Fitting a helical minibinder to a flavodoxin surface

The site on this flavodoxin from a Bacillota bacterium poses a problem of mixed chemistry. A helix presents hydrophobic side chains interspersed with charged ones, flanked by loops and aromatic strand residues. A binder has to cover the greasy surface without stranding polar groups away from water.

Target sequence: MKTIIVYASKHGCVEKCAQLLTAKIAGAVQLCNLTGEKNVQIADFDTVIIGGSIHAGRIQKEIAVFCERNKQQLLAKKLGLFLCCANLKQYEKHLKEAFPEELIQHAATVKHLGYAFYFDKMNFIERTVIRKLTGTDKTTEVIEQENIQQFVDALFA

The starting binder has three helices and this sequence: QHMSVAEEIKELLRKNPEDDPEAYEIVKEILGAEGERNPKMREIAEEILEAFREAKREIEEKAKQ

Structure prediction before any mutation:
């Protein structure tokens, strides 16, 4: 059984969650960060996990394009979907804006897995804004470890 | 001379004119997650968001001239 985790992340929570999922999955797992590698083929994988975060009210473009191009193949695979987001009051809206409804309905598991703000990976404007807003420049990381375990359990049940 | 948070942010955007939607989005995420429980942070966040919108309007006005 072969698993691929397709995600988009430059600074973050999504990549950390993908790594944590890999550590809990038995068998072969391939990680693919769409911010680097754009030519992804999923035909040889039994299970696909897709993860992203919300930027400007939308999932990363790379994830949206991947989902649309591969929709029919994904509907024939075991599928897990995850988001990283801080505003859980908006989670249902973010989920529907992030993924085609057909994939949400097909997926064996759909979860939020955490959020993070990594100050050492932010540019000067970003750090200044957060410092003024929160009074600190400390990294904030909230990983939903129980949700990660539940995600894996549901996907490979 | 003390500058308001909004004036500091506008100055930074003038010096770095490239659009930075990640900074704006981070403020919106924190406001949504914690704003109801922290009125002071909410006020500062709204001031920062307005500074971003004002900077964008100023750029658009110059482009029309």
């Amino acid at each position: 059984m072969k698993t691929i985790i397709v995600y988009a992340s430059k600074h973050g929570c999504v990549e950390k969650c993908a790594q944590l999922l890999t550590a809990k999955i038995a068998g072969a797992v391939q990680l693919c960060n769409l911010t680097g590698e754009k030519n992804v083929q999923i035909a040889d994988f039994d299970t696909v996990i897709i993860g992203g975060s919300i930027h400007a009210g939308r999932i990363q473009k790379e994830i949206a394009v991947f989902c649309e191009r591969n929709k029919q193949q994904l509907l024939a695979k075991k599928l897990g979907l995850f988001l990283c987001c801080a505003n859980l009051k908006q989670y249902e809206k973010h989920l529907k804006e992030a993924f085609p409804e057909e994939l949400i309905q097909h997926a064996a598991t759909v979860k939020h897995l955490g959020y993070a703000f990594y100050f050492d990976k932010m540019n000067f404007i970003e750090r200044t804004v957060i410092r003024k807003l929160t009074g600190t420049d400390k990294t904030t990381e909230v990983i939903e470890q129980e949700n990660i375990q539940q995600f894996v359990d549901a996907l490979f049940a | 001379q003390h500058m308001s948070v909004a004036e500091e942010i506008k100055e930074l955007l003038r010096k770095n004119p490239e659009d930075d939607p990640e900074a704006y989005e981070i403020v919106k995420e924190i406001l949504g997650a914690e704003g109801e429980r922290n009125p002071k942070m909410r006020e500062i966040a709204e001031e920062i968001l307005e500074a971003f919108r004002e900077a964008k309007r100023e750029i658009e006005e110059k482009a029309k001239q």

Every structure here is computed, and every statement about binding comes from a prediction, with nothing measured.

At the outset, binder helix 2 lays A23, I26, V27 and I30 against the target helix spanning F124 to L133 and the nearby strand residue F117. Binder helix 3 gathers around target V129 and L133, while helix 1 reaches target F124, T128 and K132. Each variant is built on the best design so far, the incumbent, and compared with it. All changes are in the binder.

E25Y, in helix 2, improves predicted binding. The glutamate rests against target A56 alone, whereas the tyrosine covers both A56 and G57. A flat ring plausibly suits a stretch of loop with so little side chain to hide its backbone. Binder E22 also gains a hydrogen bond to the backbone of target A56. This variant becomes the incumbent.

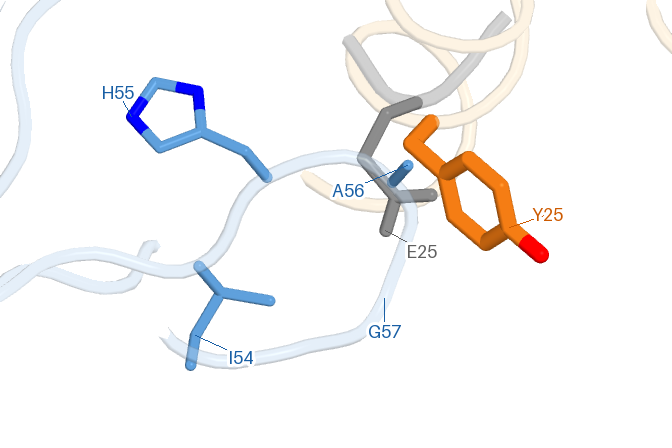
E25Y beside target I54, H55, A56 and G57, with the old side chain gray, the new one orange and target residues blue, as in the other close-ups. Only one of the repeated predictions is pictured each time, with dashes for its possible hydrogen bonds; the text follows the consensus of the predictions, so the two can differ.

D19E+D20A+I26L+K40R is more likely to bind, by the model. At the start of helix 2, D19 has no steady contact, but E19 lies against target N123, F124 and I125, hydrogen bonding through its own backbone to N123 and to the backbones of the other two. An acidic group is well suited to the exposed amides where a helix begins. D20A gives up a hydrogen bond to target N123 but removes a negative charge near target E126, although binder E22 now approaches that glutamate. L26 keeps the isoleucine's contacts with target F117, E126 and I130 and adds M122. Position 40, in helix 3, stays off the interface. The credit cannot be divided, and all four changes carry forward.

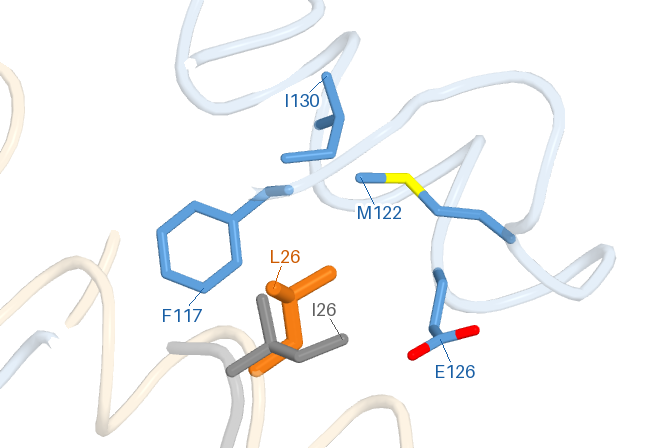
I26L with target F117, M122, E126 and I130.

With E8D+L26E+V27G+A45P, predicted binding is sharply reduced. The model cannot place the binder with confidence, so only the old contacts offer clues. L26E puts a charge into the hydrophobic patch around target F117 and I130, and V27G removes the side chain covering target V129. E8D shortens helix 1's salt-bridge partner for target K132, while a proline at 45 probably disrupts helix 3. The incumbent stays.

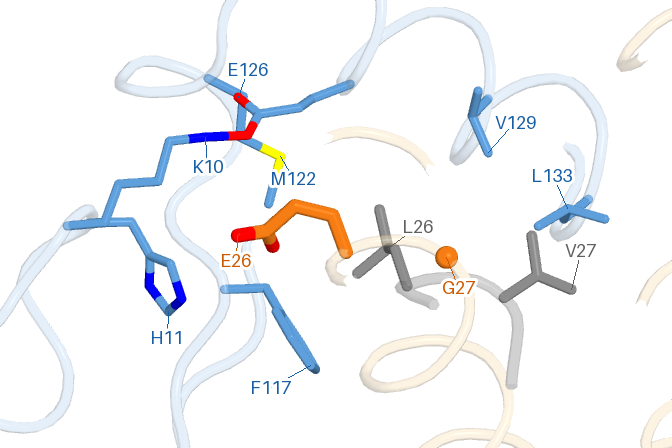
L26E and V27G with target residues including F117, M122, E126, V129 and L133.

A23E+G32I, both in helix 2, also reduces predicted binding by a wide margin. A23 fits against target I125 and E126, but the glutamate holds no steady contact, and binder E19 loses its hydrogen bonds to target N123 and F124. Position 32 only grazes target N87 either way. A larger, acidic residue next to E126 is the likelier problem, though the pair is not separated.

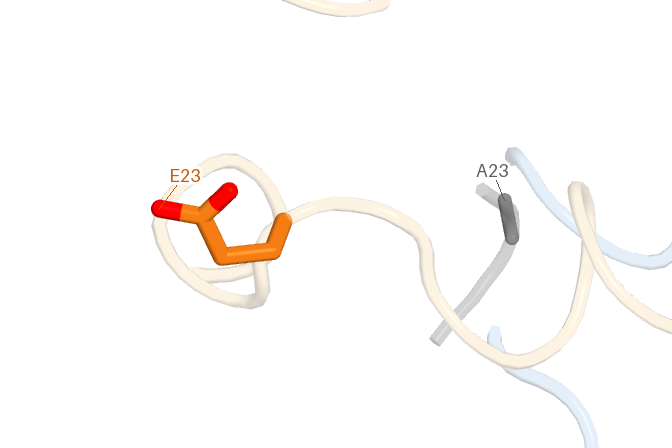
A23E, with the old binder laid onto the new pose and no target residue close enough to draw.

The model finds E19P+E29D+I30P+I44L far less likely to bind. No reliable pose emerges. Proline at 19 removes the side chain that engages the start of the target helix. Proline at 30 replaces an isoleucine touching target F117 and L133, and probably distorts helix 2. The changes at 29, beside target A86, N87 and F117, and at 44, beside target K132 and L133, are milder chemistry whose effects cannot be read here.

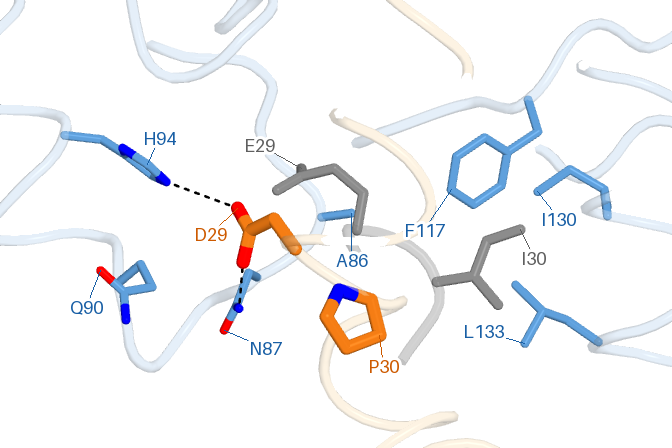
E29D and I30P with target residues including A86, N87, F117, I130 and L133.

For A23N+A33W, predicted binding is greatly reduced. Both helix 2 alanines sit directly against the target, A23 on I125 and E126, and A33 on A86 and Y115. Enlarging them may keep the helix from seating, but without a dependable model of the complex, neither can be singled out.

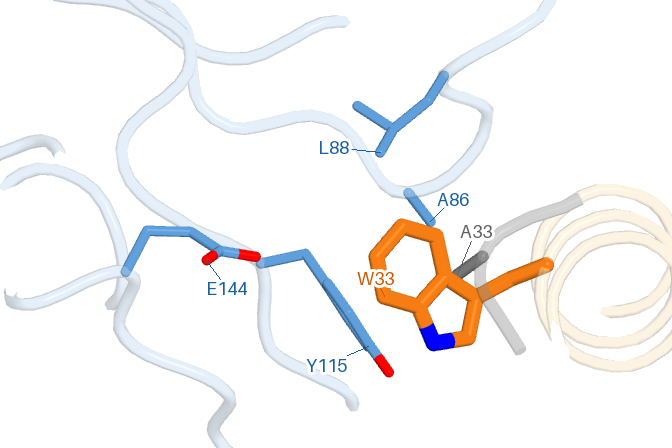
A33W with target A86, L88, Y115 and E144.

E8R+L12K+E19Q+E34D is much less likely to bind, by the model. Its position on the target is unresolved. In helix 1, E8R reverses the charge facing target K132, and L12K puts a charge where leucine meets target F124 and T128. E19Q neutralizes the group at the start of the target helix, while E34D shortens a side chain that only skims target Y115 and T140. Several losses could be adding up.

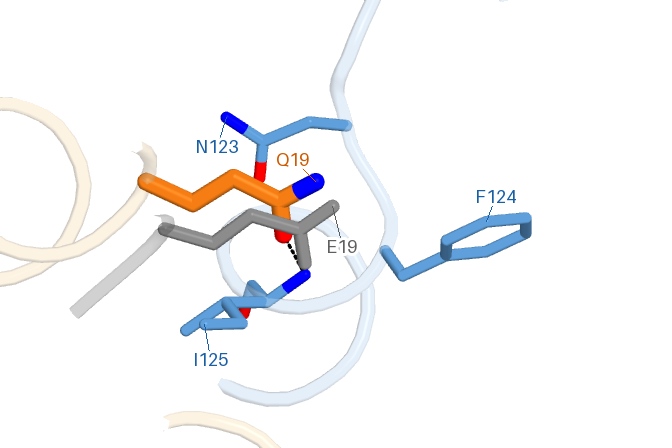
E19Q with target N123, F124 and I125.

V27L leaves predicted binding essentially unchanged. The helix 2 valine touches target V129, and leucine reaches L133 as well. Binder I30, M41, I44 and I48 already attend to L133, so further coverage may add little. The incumbent keeps its valine.

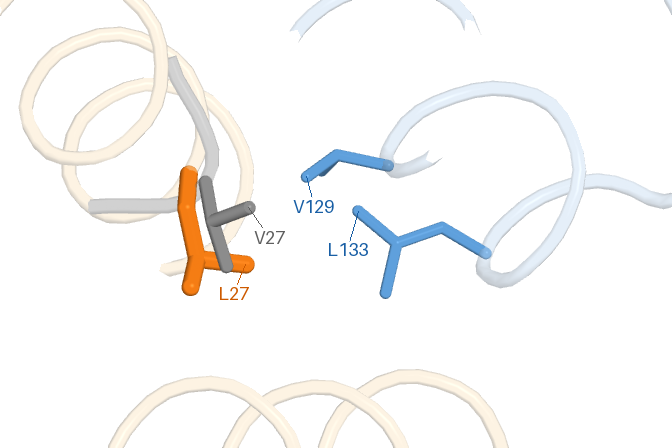
V27L with target V129 and L133.

Predicted binding is reduced by L13N+A23V. In helix 1, position 13 loses its faint contact with target I125. V23 meets target V129 instead of I125 and E126, and binder L12 loses target F124 and T128, suggesting that the branched side chain shifts the binder. All three replacements of A23 so far accompany a setback, although each has come with another change.

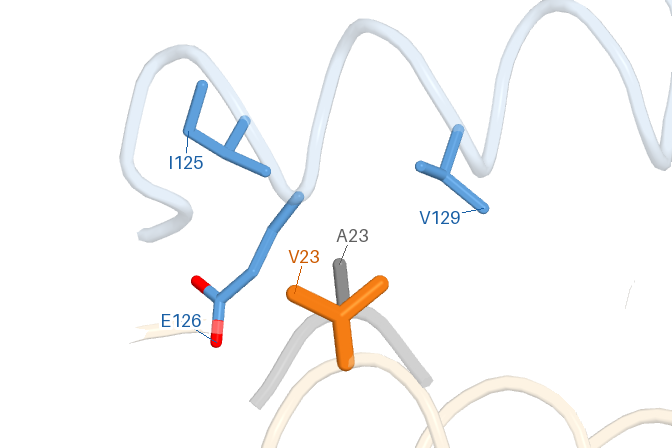
A23V with target I125, E126 and V129.

G32A+M41I+I44L+I48M lowers the predicted likelihood of binding. In helix 3, M48 extends from target L133 to V129 and K132, but I41 nearly lets go of L133 and L44 loses K132. In helix 2, A32 settles against target N87, while binder A33 loses target A86. The backbone hydrogen bond from binder E19 to target N123 also goes. Keeping side chains hydrophobic is apparently not enough to preserve the fit.

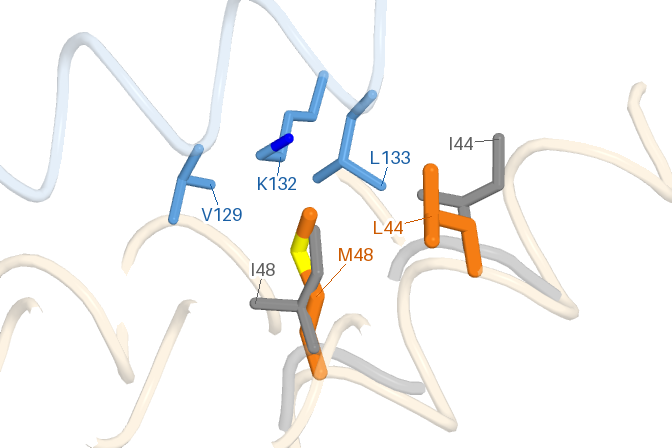
I48M and I44L with target V129, K132 and L133.

E8Q makes no appreciable difference to predicted binding. The salt bridge from helix 1 to target K132 becomes a neutral hydrogen bond, with the side chains still touching. The charge pairing seems dispensable, and the incumbent is retained.

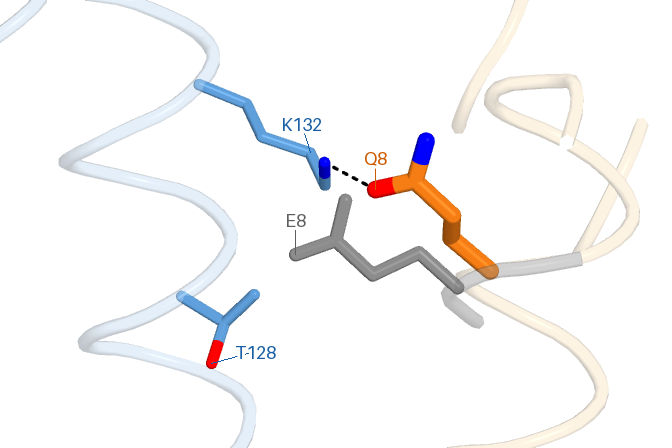
E8Q with target T128 and K132.

Y25E+E34Y is less likely to bind, by the model. Further along helix 2, Y34 gains packing and a hydrogen bond with target Y115. Position 25 still touches target A56 but has lost its ring, and binder L26 loses target I130. Since tyrosine at 25 helps on its own, its removal is the natural explanation, and the new contact does not compensate.

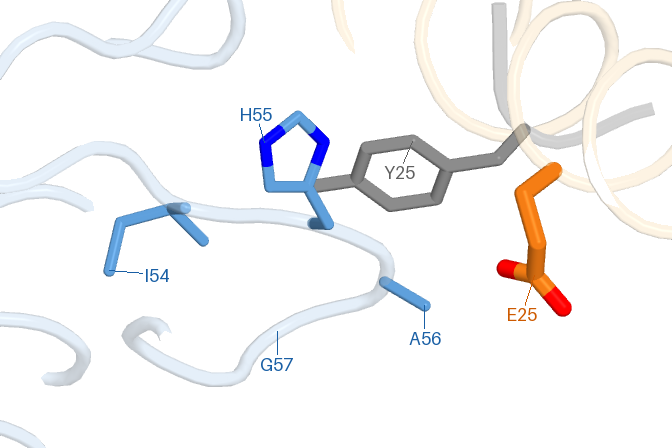
Y25E with target I54, H55, A56 and G57.

N16R+E29D improves predicted binding. In the loop after helix 1, N16 touches only target I125, while arginine reaches F124 too, presumably using its long aliphatic stem. In helix 2, the shorter D29 keeps target F117 but withdraws from A86 and N87, and binder V5 picks up target K132. Either change could be responsible, and both enter the incumbent. E29D is evidently tolerable, which points to its companions in the earlier proline-containing variant.

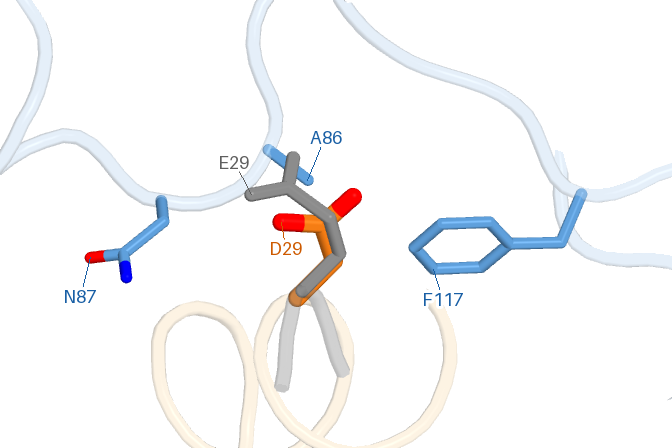
E29D with target A86, N87 and F117.

L12Y alone brings a steep reduction in predicted binding. The helix 1 leucine nestles among target F124, I125 and T128, and with tyrosine the model no longer finds a convincing complex. The likely reading is that this niche cannot take a long, rigid ring with a polar tip.

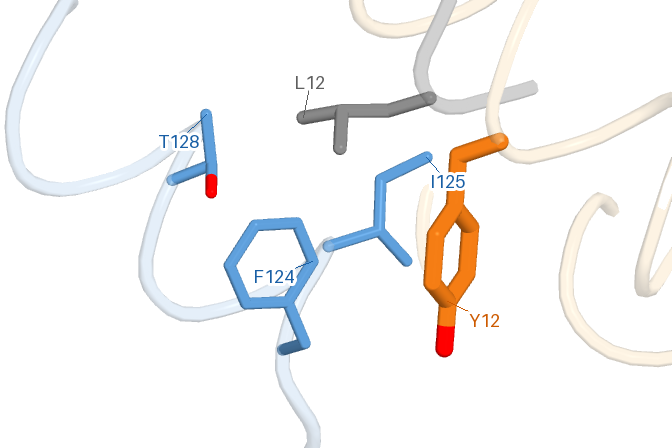
L12Y with target F124, I125 and T128.

Y25R makes the binder far less likely to bind, by the model. The tyrosine's contacts with target A56 and G57 give way to a glancing touch on H55. With both glutamate and arginine faring worse here, the loop appears to prefer a flat, uncharged surface to a flexible side chain of either charge.

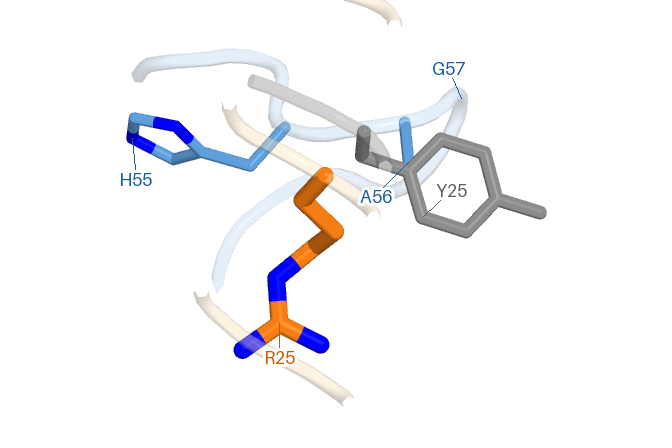
Y25R with target H55, A56 and G57.

With E22P+I59F, predicted binding is reduced. Early in helix 2, E22 hydrogen bonds to target H55 and N123 despite lying near the like-charged E126. Proline removes that repulsion and rests against E126, but forfeits both bonds. Position 59 in helix 3 touches the target in neither form, so the lost bonds are the more direct explanation, though an effect on the fold is possible.

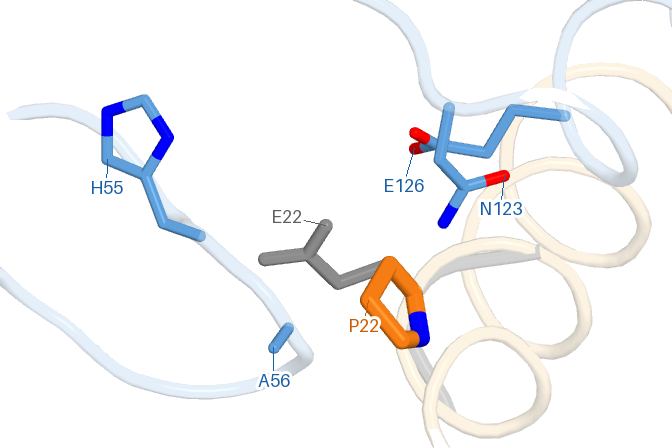
E22P with target H55, A56, N123 and E126.

Predicted binding holds about level with E8R. The salt bridge to target K132 is replaced by two neighboring positive charges, and binder V5 loses its contact with that lysine. Together with E8Q, this suggests that charge matters little here, perhaps because water screens the pair. It also shifts suspicion to the other changes in the earlier variant containing E8R. The incumbent stands.

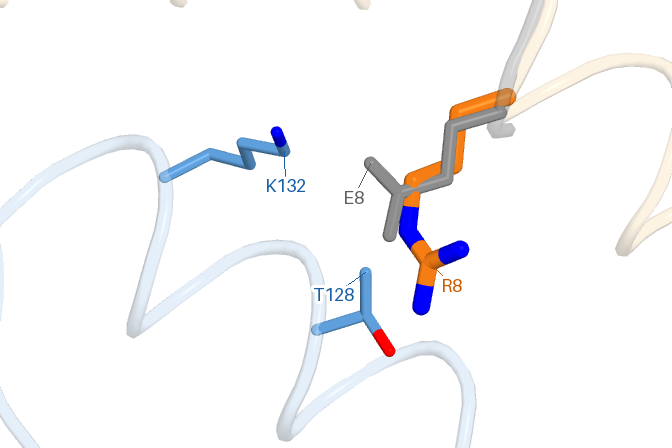
E8R with target T128 and K132.

L12V+E22S+M41F+I48D reduces predicted binding severely. The binder has no well-defined placement. Valine shortens the side chain in the niche by target F124, I125 and T128, and serine may be too short for the bonds to target H55 and N123. In helix 3, a rigid ring and a charge replace two residues covering target L133. Burying the aspartate looks especially costly, but that is untested.

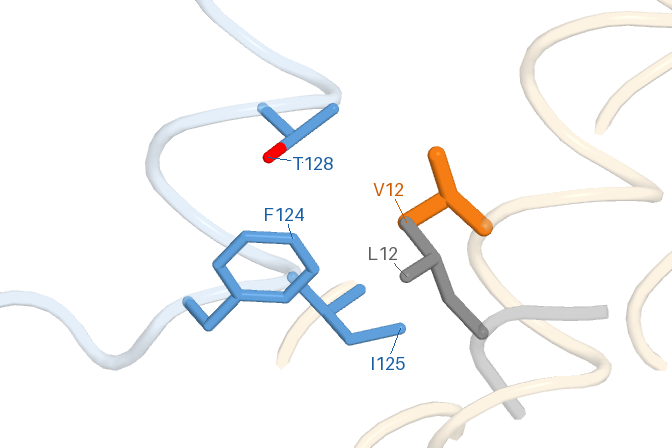
L12V with target F124, I125 and T128.

A33I lowers predicted binding. The isoleucine, late in helix 2, retains target A86 and Y115 and adds F117, so the contacts do not explain the loss. Tight space is a possibility, and would also fit the variant with tryptophan here. The change is dropped.

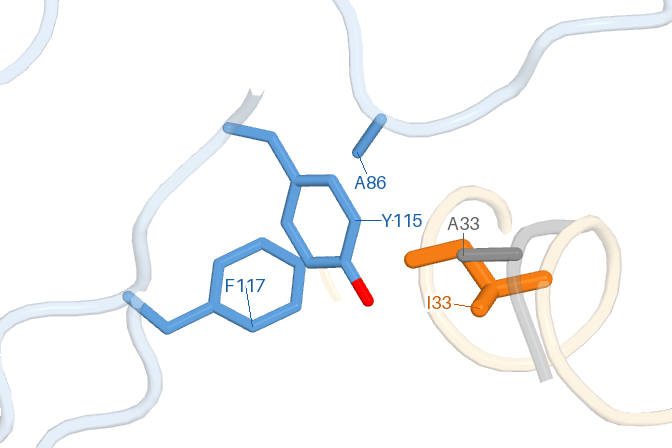
A33I with target A86, Y115 and F117.

The best design overall carries N16R+D19E+D20A+E25Y+I26L+E29D+K40R. It has a confidently modelled interface and is predicted to be far more likely to bind than the start.

Final sequence: QHMSVAEEIKELLRKRPEEAPEAYYLVKDILGAEGERNPRMREIAEEILEAFREAKREIEEKAKQ

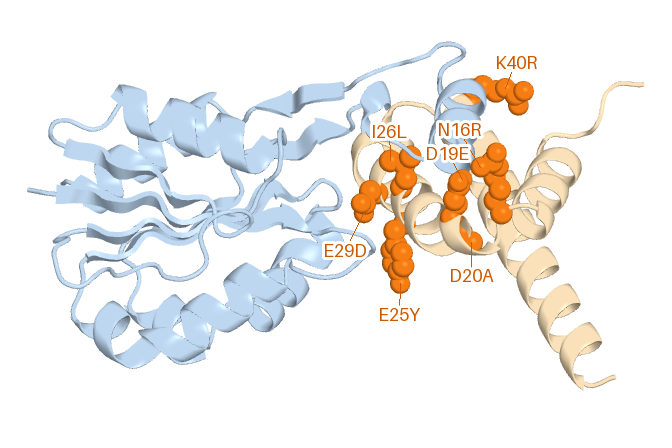
The final complex, with the target pale blue, the binder pale orange and side chains that differ from the start as orange spheres.

The predictions favor a close hydrophobic fit along the target helix. Binder L12 sits among target F124, I125 and T128, with R16 alongside. Binder L26 and I30 cover target F117, valine or leucine at 27 covers V129, and M41, I44 and I48 surround L133. Tyrosine at 25 is preferred against target A56 and G57. Glutamates at 19 and 22 supply hydrogen bonds around target N123 and H55, and alanines suit 23 and 33, although the evidence for 19, 22 and 23 comes from combined changes. The charge at 8, opposite target K132, seems to matter little.

The predictions weigh against tyrosine at 12, a charged side chain at 25 and extra bulk at 33. Less certainly, they also disfavor larger residues at 23, charges within the hydrophobic patch and prolines inside the binder's helices.